Residue swaps in a minibinder against an acyl-CoA thioesterase

The target was an acyl-CoA thioesterase, or possibly one domain of it, from unclassified Ignavibacteriota.

Target sequence: MIFNTRKHVKPPDLSPSGALMGGVLMEWIDEEASIFVICQLNNNKVVTKYMSEVEFVSPAFRGDIIEIGCELISLGRTSVTLKCLVRVKGTETVIVTIDKIVFVNMDGNGRSKPHGLTMEMLNERSNQQ

Starting minibinder sequence: RRLRLRFANPSGRYAFYKVGNNFFLIGKGKAVFFPVDLDSLSEEELEKVMKEAEKKFEKFLKQ

Backbone model:
Amino acid sequence: MIFNTRKHVKPPDLSPSGALMGGVLMEWIDEEASIFVICQLNNNKVVTKYMSEVEFVSPAFRGDIIEIGCELISLGRTSVTLKCLVRVKGTETVIVTIDKIVFVNMDGNGRSKPHGLTMEMLNERSNQQ
Amino acid sequence: RRLRLRFANPSGRYAFYKVGNNFFLIGKGKAVFFPVDLDSLSEEELEKVMKEAEKKFEKFLKQ
Repeated sequence: MIFNTRKHVKPPDLSPSGALMGGVLMEWIDEEASIFVICQLNNNKVVTKYMSEVEFVSPAFRGDIIEIGCELISLGRTSVTLKCLVRVKGTETVIVTIDKIVFVNMDGNGRSKPHGLTMEMLNERSNQQ
Repeated sequence: RRLRLRFANPSGRYAFYKVGNNFFLIGKGKAVFFPVDLDSLSEEELEKVMKEAEKKFEKFLKQ
């Protein structure tokens, strides 16, 4: 699991209940996961095809710093599947896990295209720093 | 800040979030993703898509 995004939870990010809005959090997750895939494919033309149904486990509050981590779990011919974990930095608190997010590599004409990668190639890249 | 789309929601059990060309229904500690670009739909198509999305979300709420 690679944690490339840290977000400070600020007052505009809160619901009326005082917790981080689920929609703001889902936006942050989709963005980080998209960037993770774009960097692996060297192609900014990817689309999110599917995301597992989500159940939030714990809230986050104003002043928390959250971390969003991604991990490659499988490849199709045109697709890349990740899992994600969101946690509060400096604690054991898990906010949410997302079992699968599927991205599709696209051509410039709105059609999917093969990305030409193998799990070995992508595992090697995700382990490098 | 991203623009949120709002529809009549007689149940009051979820909120709408548009992210890029997709949207989520979020409520009761749950979220469901829909890969549908709402901006590309006619009013009639949008109504149909939203009814189907609400049905799927309500089913998930009951799990």

All structures and binding effects described here were computed, and none was measured experimentally.

Round 1. Variant Ala31Val/Phe60Glu, modeled against the target, showed a large loss in predicted affinity and had no reliable bound pose. In the starting design, Ala31 sat in the binder's third strand, touching target Met26, Val54 and Phe56 and hydrogen bonding backbone to backbone with Val54. Phe60, in the binder's helix, lay against target Glu53 and Val54. Valine may have crowded the strand pairing, or the new glutamate may have been repelled by Glu53.

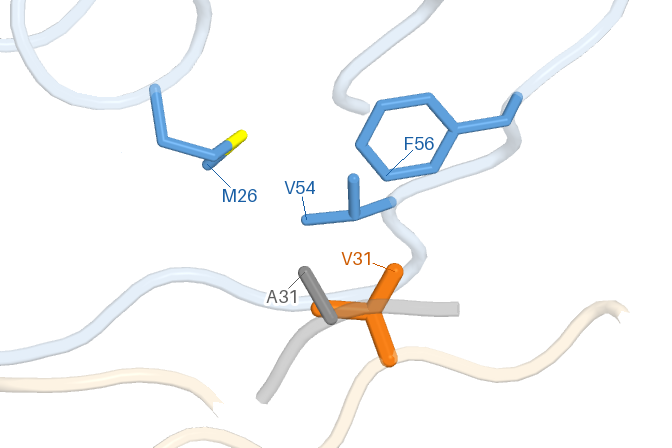
Ala31Val beside target Met26, Val54 and Phe56, with the old side chain in gray, the new one in orange and target residues in blue. These views use one predicted model apiece and draw its polar contacts as dashes; the discussion ignores those that don't recur across predictions.

Round 2. In simulations of the complex, the Arg1Lys/Ala31His/Phe33Leu variant was predicted to bind far less favorably than the running best, still the starting design. Binder Arg1 had made no stable contact, whereas Phe33, in the binder's third strand, had covered target Thr48, Tyr50 and Met51. The variant could not be placed with confidence. A bulky ring at position 31 and reduced coverage at position 33 were both plausible causes.

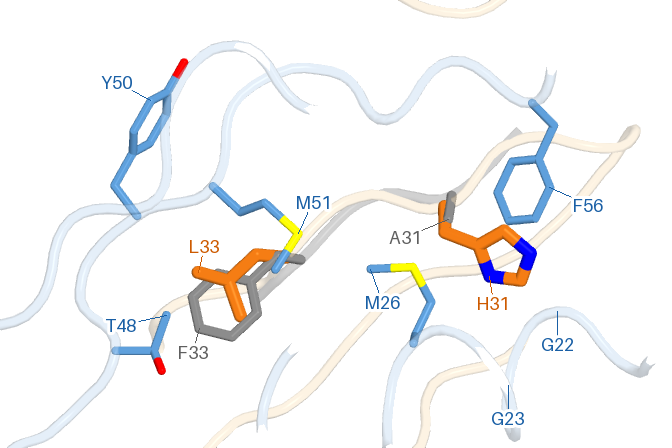
Ala31His and Phe33Leu near target Met26, Thr48, Tyr50, Met51 and Phe56.

Round 3. Predicted affinity for the Gly29Phe/Ala31Met/Phe60Arg variant went down sharply, and no dependable pose emerged. Gly29, in the binder loop before the third strand, had formed a backbone hydrogen bond with target Phe56. Larger side chains at positions 29 and 31 may have disturbed the close approach of the backbones, while position 60 lost its aromatic ring. These effects could not be separated.

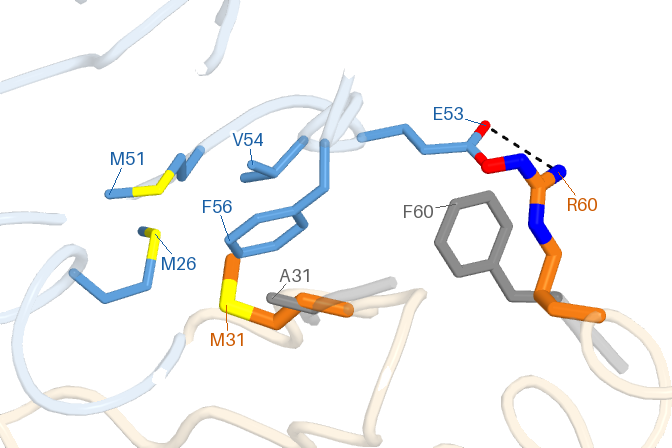
Ala31Met and Phe60Arg near target Met26, Met51, Glu53, Val54 and Phe56.

Round 4. Variant Arg2Glu/Lys30Val showed a large loss in computed affinity, with its position on the target unresolved. Binder Arg2 had formed a salt bridge with target Glu27, and binder Lys30 had rested against target Glu55. Each swap removed a positive charge near an acidic residue, and glutamate added a like charge, so poorer charge matching was a likely explanation.

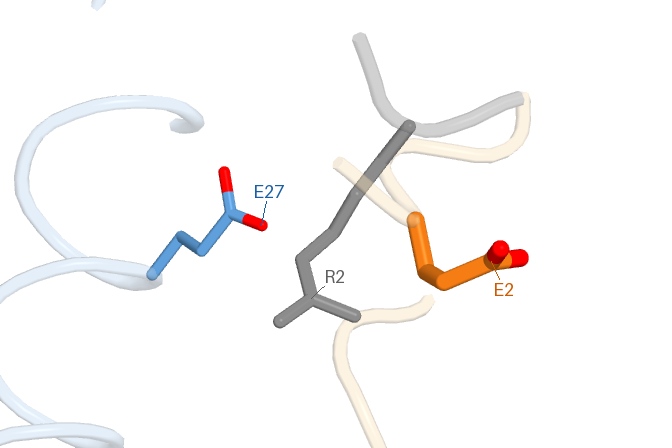
Arg2Glu beside target Glu27.

Round 5. In simulations, the Tyr17Trp variant was predicted to bind more favorably than the running best. Tyr17, in the binder's first strand, had touched only target Gly23. Tryptophan kept that contact, extended to target Met21 and Val24, and hydrogen bonded to the Gly23 backbone. Glycine leaves the surface of a helix exposed, which probably suited a broad, flat ring carrying a hydrogen bond donor. The swap was carried forward.

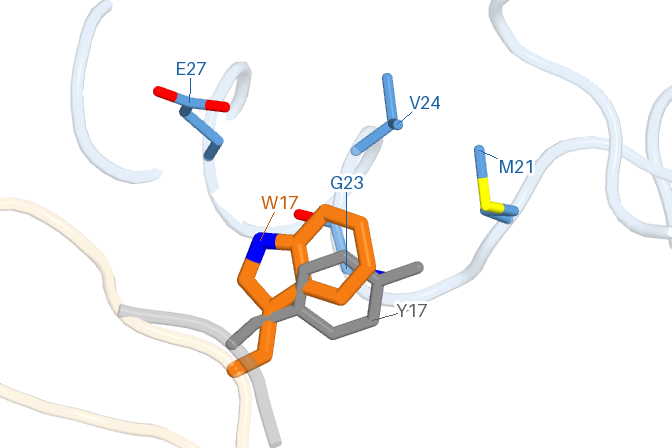
Tyr17Trp with target Met21, Gly23, Val24 and Glu27.

Round 6. Predicted affinity for the Phe33Thr variant fell steeply, and the model gave no trustworthy complex. As a lone swap, it showed that binder position 33 was sensitive in its own right. Threonine is short and partly polar, and it probably could not span the surface of target Thr48, Tyr50 and Met51 as phenylalanine had.

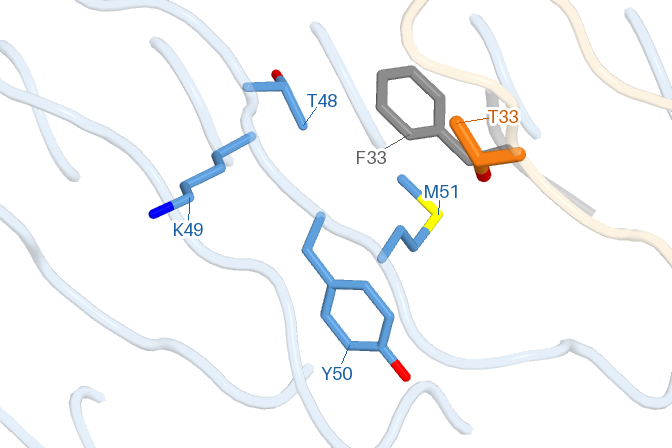
Phe33Thr with target Thr48, Lys49, Tyr50 and Met51.

Round 7. Variant Ile26Val/Gln63Asp showed a loss in predicted affinity. Ile26, in the binder's second strand, had touched target Gly22, and valine touched both Gly22 and Gly23. The binder's terminal Gln63 had grazed target Glu53, while aspartate made no lasting contact. These small shifts did not clearly explain the result, although reduced nonpolar bulk or an added negative charge near Glu53 could have contributed.

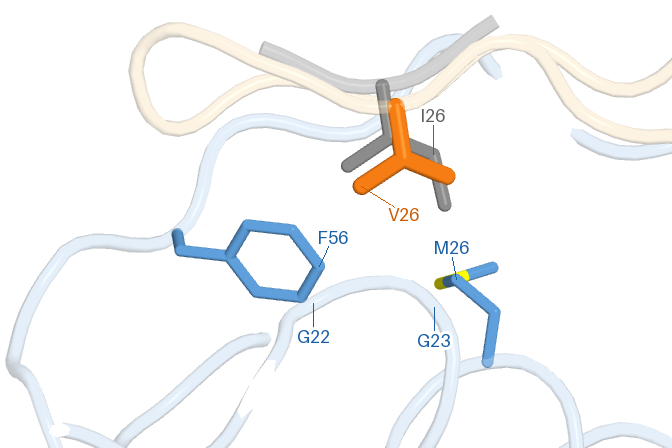
Ile26Val with target Gly22, Gly23, Met26 and Phe56.

Round 8. In simulations, the Ile26Val/Phe33His variant was predicted to bind far less favorably than the running best and lacked a credible pose. Valine at binder position 26 had still allowed a defined complex in round 7, so histidine was the likelier cause. It retained a ring, but a smaller and more polar one, probably ill suited to the surface around target Tyr50 and Met51.

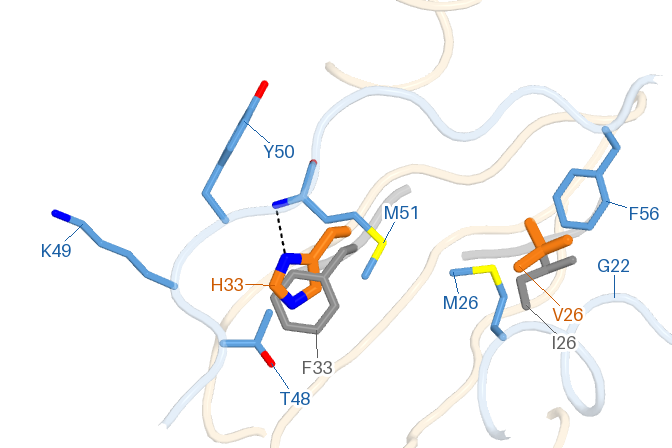
Phe33His and Ile26Val near target Gly22, Met26, Thr48, Tyr50 and Met51.

Round 9. Predicted affinity for the Phe24Val/Lys30Trp/Phe33Trp variant went down by a wide margin, leaving no reliable binding geometry. Phe24, in the binder's second strand, had lain against target Met26 and Met51, which valine may have been too short to reach. The tryptophans removed the charge beside target Glu55 and added bulk over target Tyr50 and Met51. Any of these swaps could have been responsible.

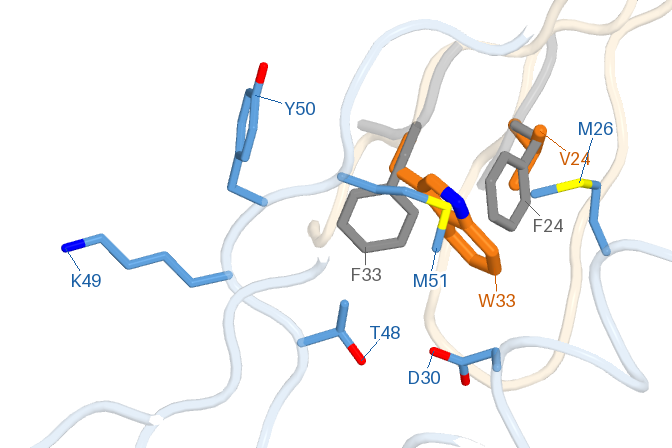
Phe33Trp and Phe24Val, overlaid on the earlier design's pose, near target Met26, Asp30, Thr48, Tyr50 and Met51.

Round 10. Variant Val19Ile/Phe24Tyr/Phe33Met showed a gain in predicted affinity. In the binder's first strand, Ile19 kept valine's contacts with target Glu27 and Asp30 and also reached target Met26. Tyr24 stayed against target Met26 and Met51, and Met33 covered target Thr48, Tyr50 and Met51 as phenylalanine had. Position 33 therefore did not require an aromatic ring, and a long, flexible nonpolar chain could serve. The new Ile19 contact offered a possible explanation for the gain, but no swap was isolated. All three were carried forward.

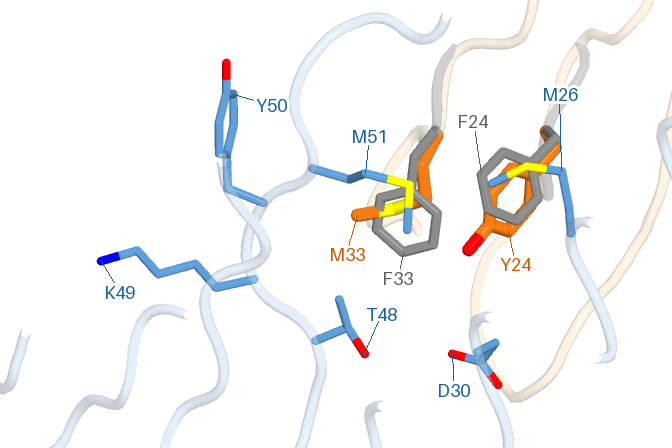
Phe33Met and Phe24Tyr near target Met26, Asp30, Thr48, Tyr50 and Met51.

Round 11. In simulations, the Ala31Asp variant was expected to bind far less favorably than the running best, and no convincing complex formed. This swap isolated binder position 31. Aspartate would have put a charge among nonpolar target Met26, Val54 and Phe56, right beside the backbone hydrogen bond to Val54. Because the earlier variants with uncharged replacements had also fared badly, limited space probably mattered as well as polarity.

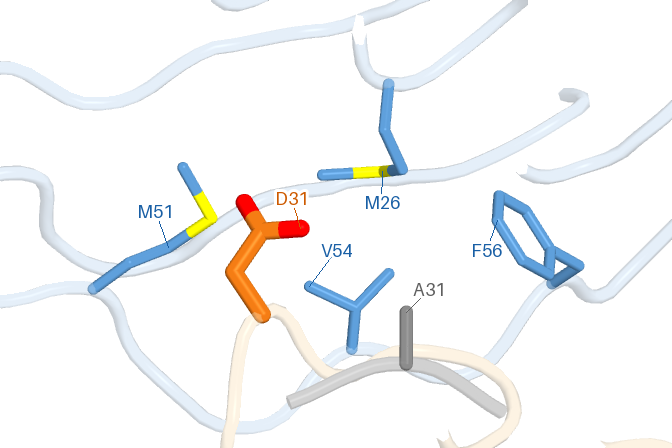
Ala31Asp, overlaid on the earlier design's pose, with target Met26, Met51, Val54 and Phe56.

Round 12. Predicted affinity for the Asn22Leu/Met33Leu/Phe60Ile variant dropped greatly, and its pose was uncertain. Asn22, in the binder's second strand, had lightly touched target Thr48, and leucine removed its polar side chain. Branched leucine at position 33 may have fitted target Tyr50 and Met51 less well than methionine, and isoleucine removed the ring beside target Glu53 and Val54. As in round 2, Leu33 came with other swaps, so its own effect remained unknown.

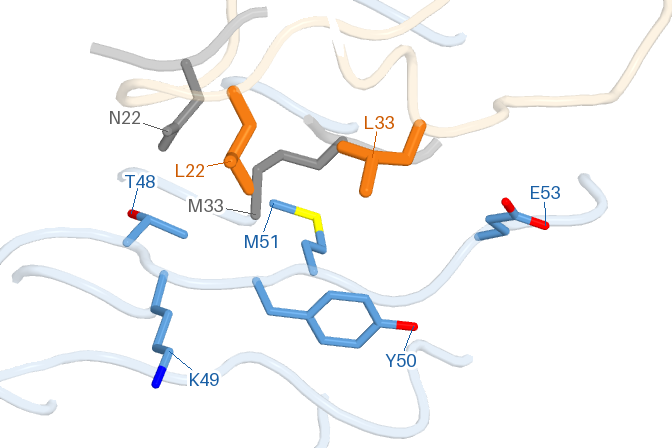
Met33Leu and Asn22Leu near target Thr48, Lys49, Tyr50, Met51 and Glu53.

Round 13. Variant Lys30Ala/Ala31Met/Met33Pro showed a large loss in computed affinity and could not be positioned reliably. All three swaps fell in the binder strand that paired with the target. Alanine removed the long side chain beside target Glu55, methionine added bulk near target Val54 and Phe56, and proline, which lacks a backbone NH, may have distorted the strand itself.

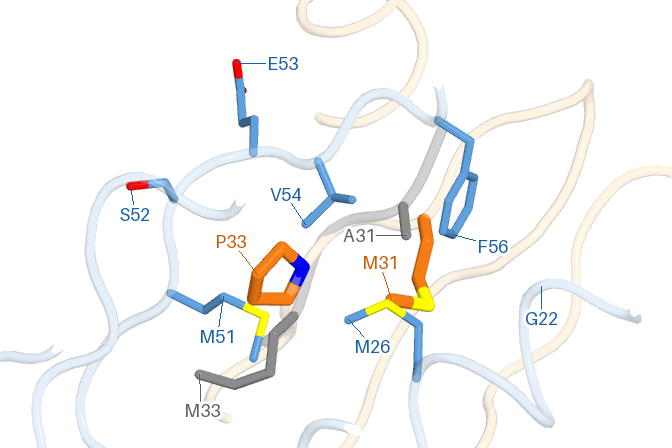
Ala31Met and Met33Pro, overlaid on the earlier design's pose, near target Met26, Met51, Glu53, Val54 and Phe56.

Round 14. In simulations, the Gly20Arg/Gly29Lys variant was predicted to bind more favorably than the running best. Gly20, in a binder loop, had only brushed target Asp30. Arginine lay against Asp30, formed a salt bridge with it, and hydrogen bonded to target Thr48 and the backbone of target Val46. Lys29 kept the backbone bond to target Phe56, showing that glycine was not required there.

Elsewhere, binder Arg1 gained a backbone hydrogen bond to target Glu27, Trp17 reached the same glutamate, and binder Asn21 met target Val47, while Ala31 lost touch with target Met26. The contacts pointed to Arg20 as the likelier source of the gain, though it was not tested alone. Both swaps were carried forward.

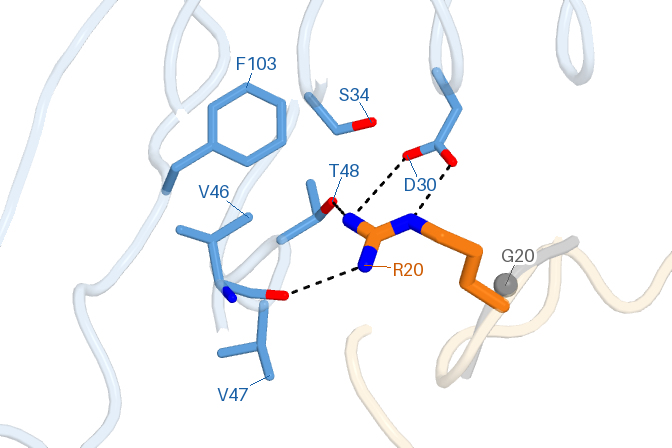
Gly20Arg with target Asp30, Ser34, Val46, Val47, Thr48 and Phe103.

Round 15. Predicted affinity for the Arg4Asn variant stayed about the same. Neither residue at this binder loop position made a persistent contact with the target, consistent with a site outside the interface. The contact between binder Trp17 and target Met21 disappeared without an evident cost. The swap was not kept.

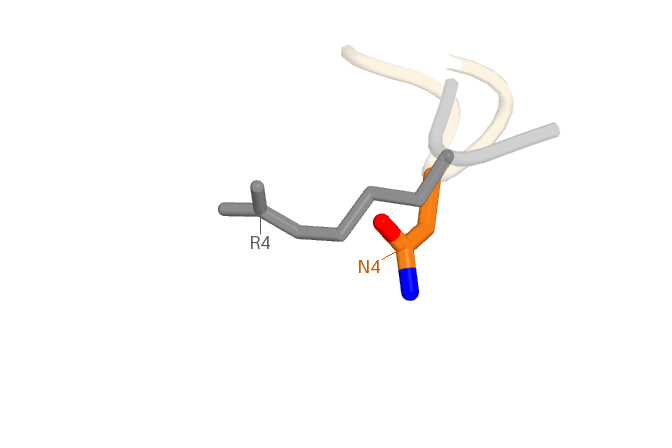
Arg4Asn, with no target residue close enough to be drawn.

Round 16. Variant Arg4Asn/Lys59Glu/Phe60Ala showed a loss in predicted affinity. Binder positions 4 and 59 had no stable target contacts before or after, and Arg4Asn alone had been neutral. Ala60 still touched target Glu53 but no longer reached Val54. Binder Asn21 and Lys30 also lost their contacts with target Val47 and Glu55, respectively, while Ile26 gained one with target Phe56. Removal of the Phe60 ring was the most direct explanation, although the charge reversal at position 59 may have contributed.

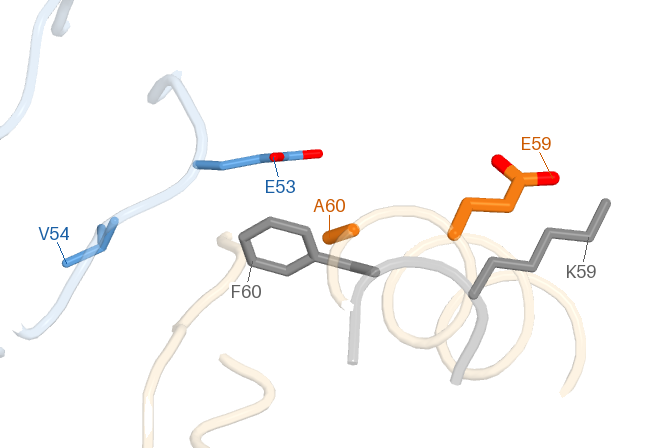
Phe60Ala and Lys59Glu near target Glu53 and Val54.

Round 17. In simulations, the Arg20Gln/Tyr24Phe/Lys29Gly variant was predicted to bind less favorably than the running best. Gln20 hydrogen bonded to target Asp30 and Ser34 but lacked arginine's salt bridge and its bonds to target Val46 and Thr48. Positions 24 and 29 returned to their starting residues with unchanged contacts. The contacts that binder Arg1, Trp17 and Asn21 had gained in round 14 vanished, while Ala31 regained target Met26 and binder Val32 met target Glu53. The pattern suggested that arginine's charge and reach mattered, without excluding a role for the other swaps.

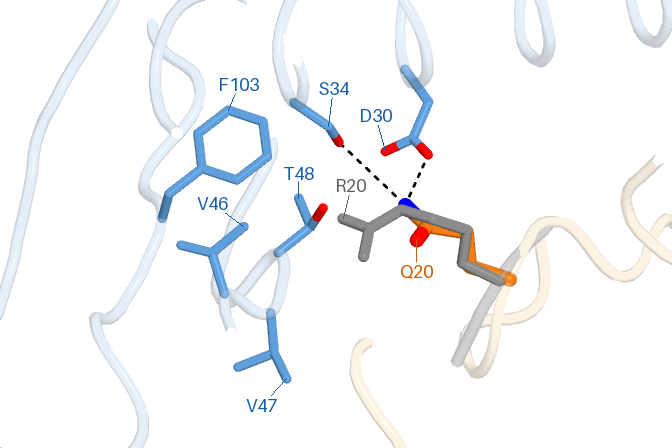
Arg20Gln with target Asp30, Ser34, Val46, Val47 and Thr48.

Round 18. Predicted affinity for the Ile19Leu/Asn21Thr/Ala31Ile variant went down markedly, with no well-defined pose. Binder Ile19 had fitted against target Met26, Glu27 and Asp30, and binder Asn21 against target Val47, so either swap could have altered the fit. Isoleucine at position 31 was the stronger suspect, since every variant with a larger residue beside target Val54 and Phe56 had suffered a large predicted loss.

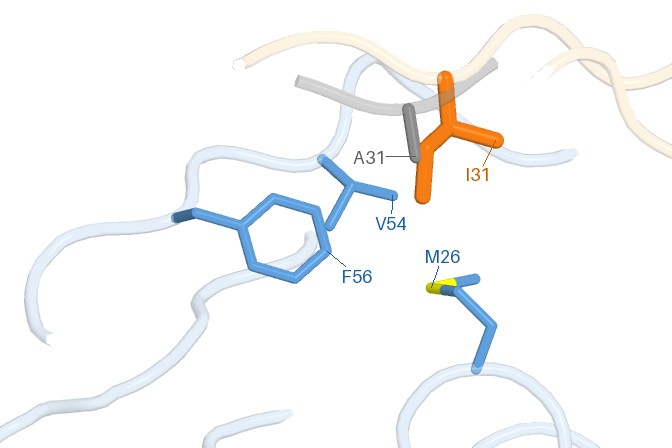
Ala31Ile with target Met26, Val54 and Phe56.

Round 19. Variant Pro35Asp showed essentially no change in predicted affinity. Pro35, in a binder loop, had rested against target Lys49. Aspartate kept that contact and added a salt bridge. The cost of shedding water from the charged groups, or the loss of proline's rigidity, may have offset the new attraction. The swap was not kept.

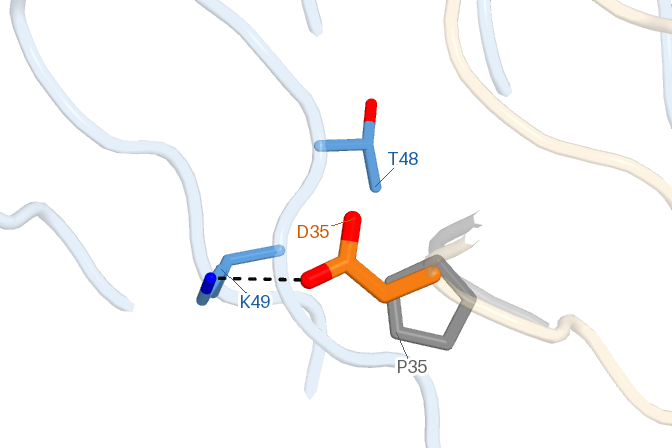
Pro35Asp with target Thr48 and Lys49.

The best design overall was the one from round 14, carrying Tyr17Trp/Val19Ile/Gly20Arg/Phe24Tyr/Gly29Lys/Phe33Met. It was predicted to bind far more favorably than the starting design, with a confidently modeled interface.

Final sequence: RRLRLRFANPSGRYAFWKIRNNFYLIGKKKAVMFPVDLDSLSEEELEKVMKEAEKKFEKFLKQ

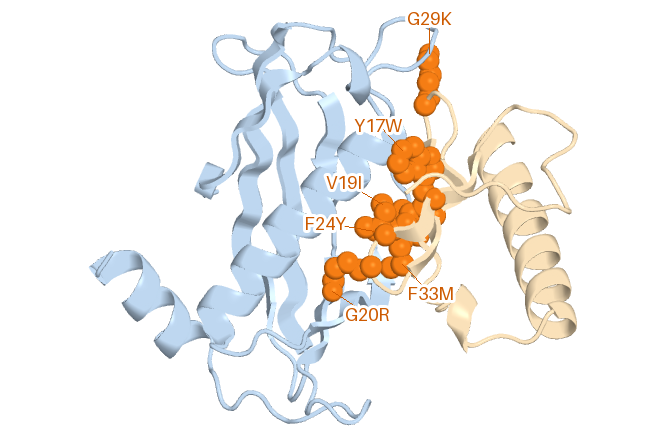
The whole final complex, with the target in pale blue, the binder in pale orange and side chains that differ from the start as orange spheres.

The predictions favored a binder that paired its backbone with target Val54 and Phe56, through positions 31 and 29, and kept a small alanine at 31. Around this pairing they favored substantial, mostly nonpolar side chains: methionine or phenylalanine at 33 over target Tyr50 and Met51, tyrosine or phenylalanine at 24 against target Met26 and Met51, isoleucine at 26 by target Gly22, and phenylalanine at 60 against target Glu53 and Val54. Along the target helix, they favored tryptophan at 17 over Gly23 and isoleucine at 19 by Met26, Glu27 and Asp30. The best model also placed positive charge near the target's acidic residues, with Arg20 linking Asp30 to Val46 and Thr48, and Lys30 beside Glu55.

The predictions argued most directly against aspartate at binder position 31 and threonine at 33. Variants with combined swaps also argued against any added bulk at 31, histidine or proline at 33, loss of the ring at 24 or 60, and removal of positive charge near target Glu27, Asp30 or Glu55. An added salt bridge to target Lys49 brought no predicted benefit.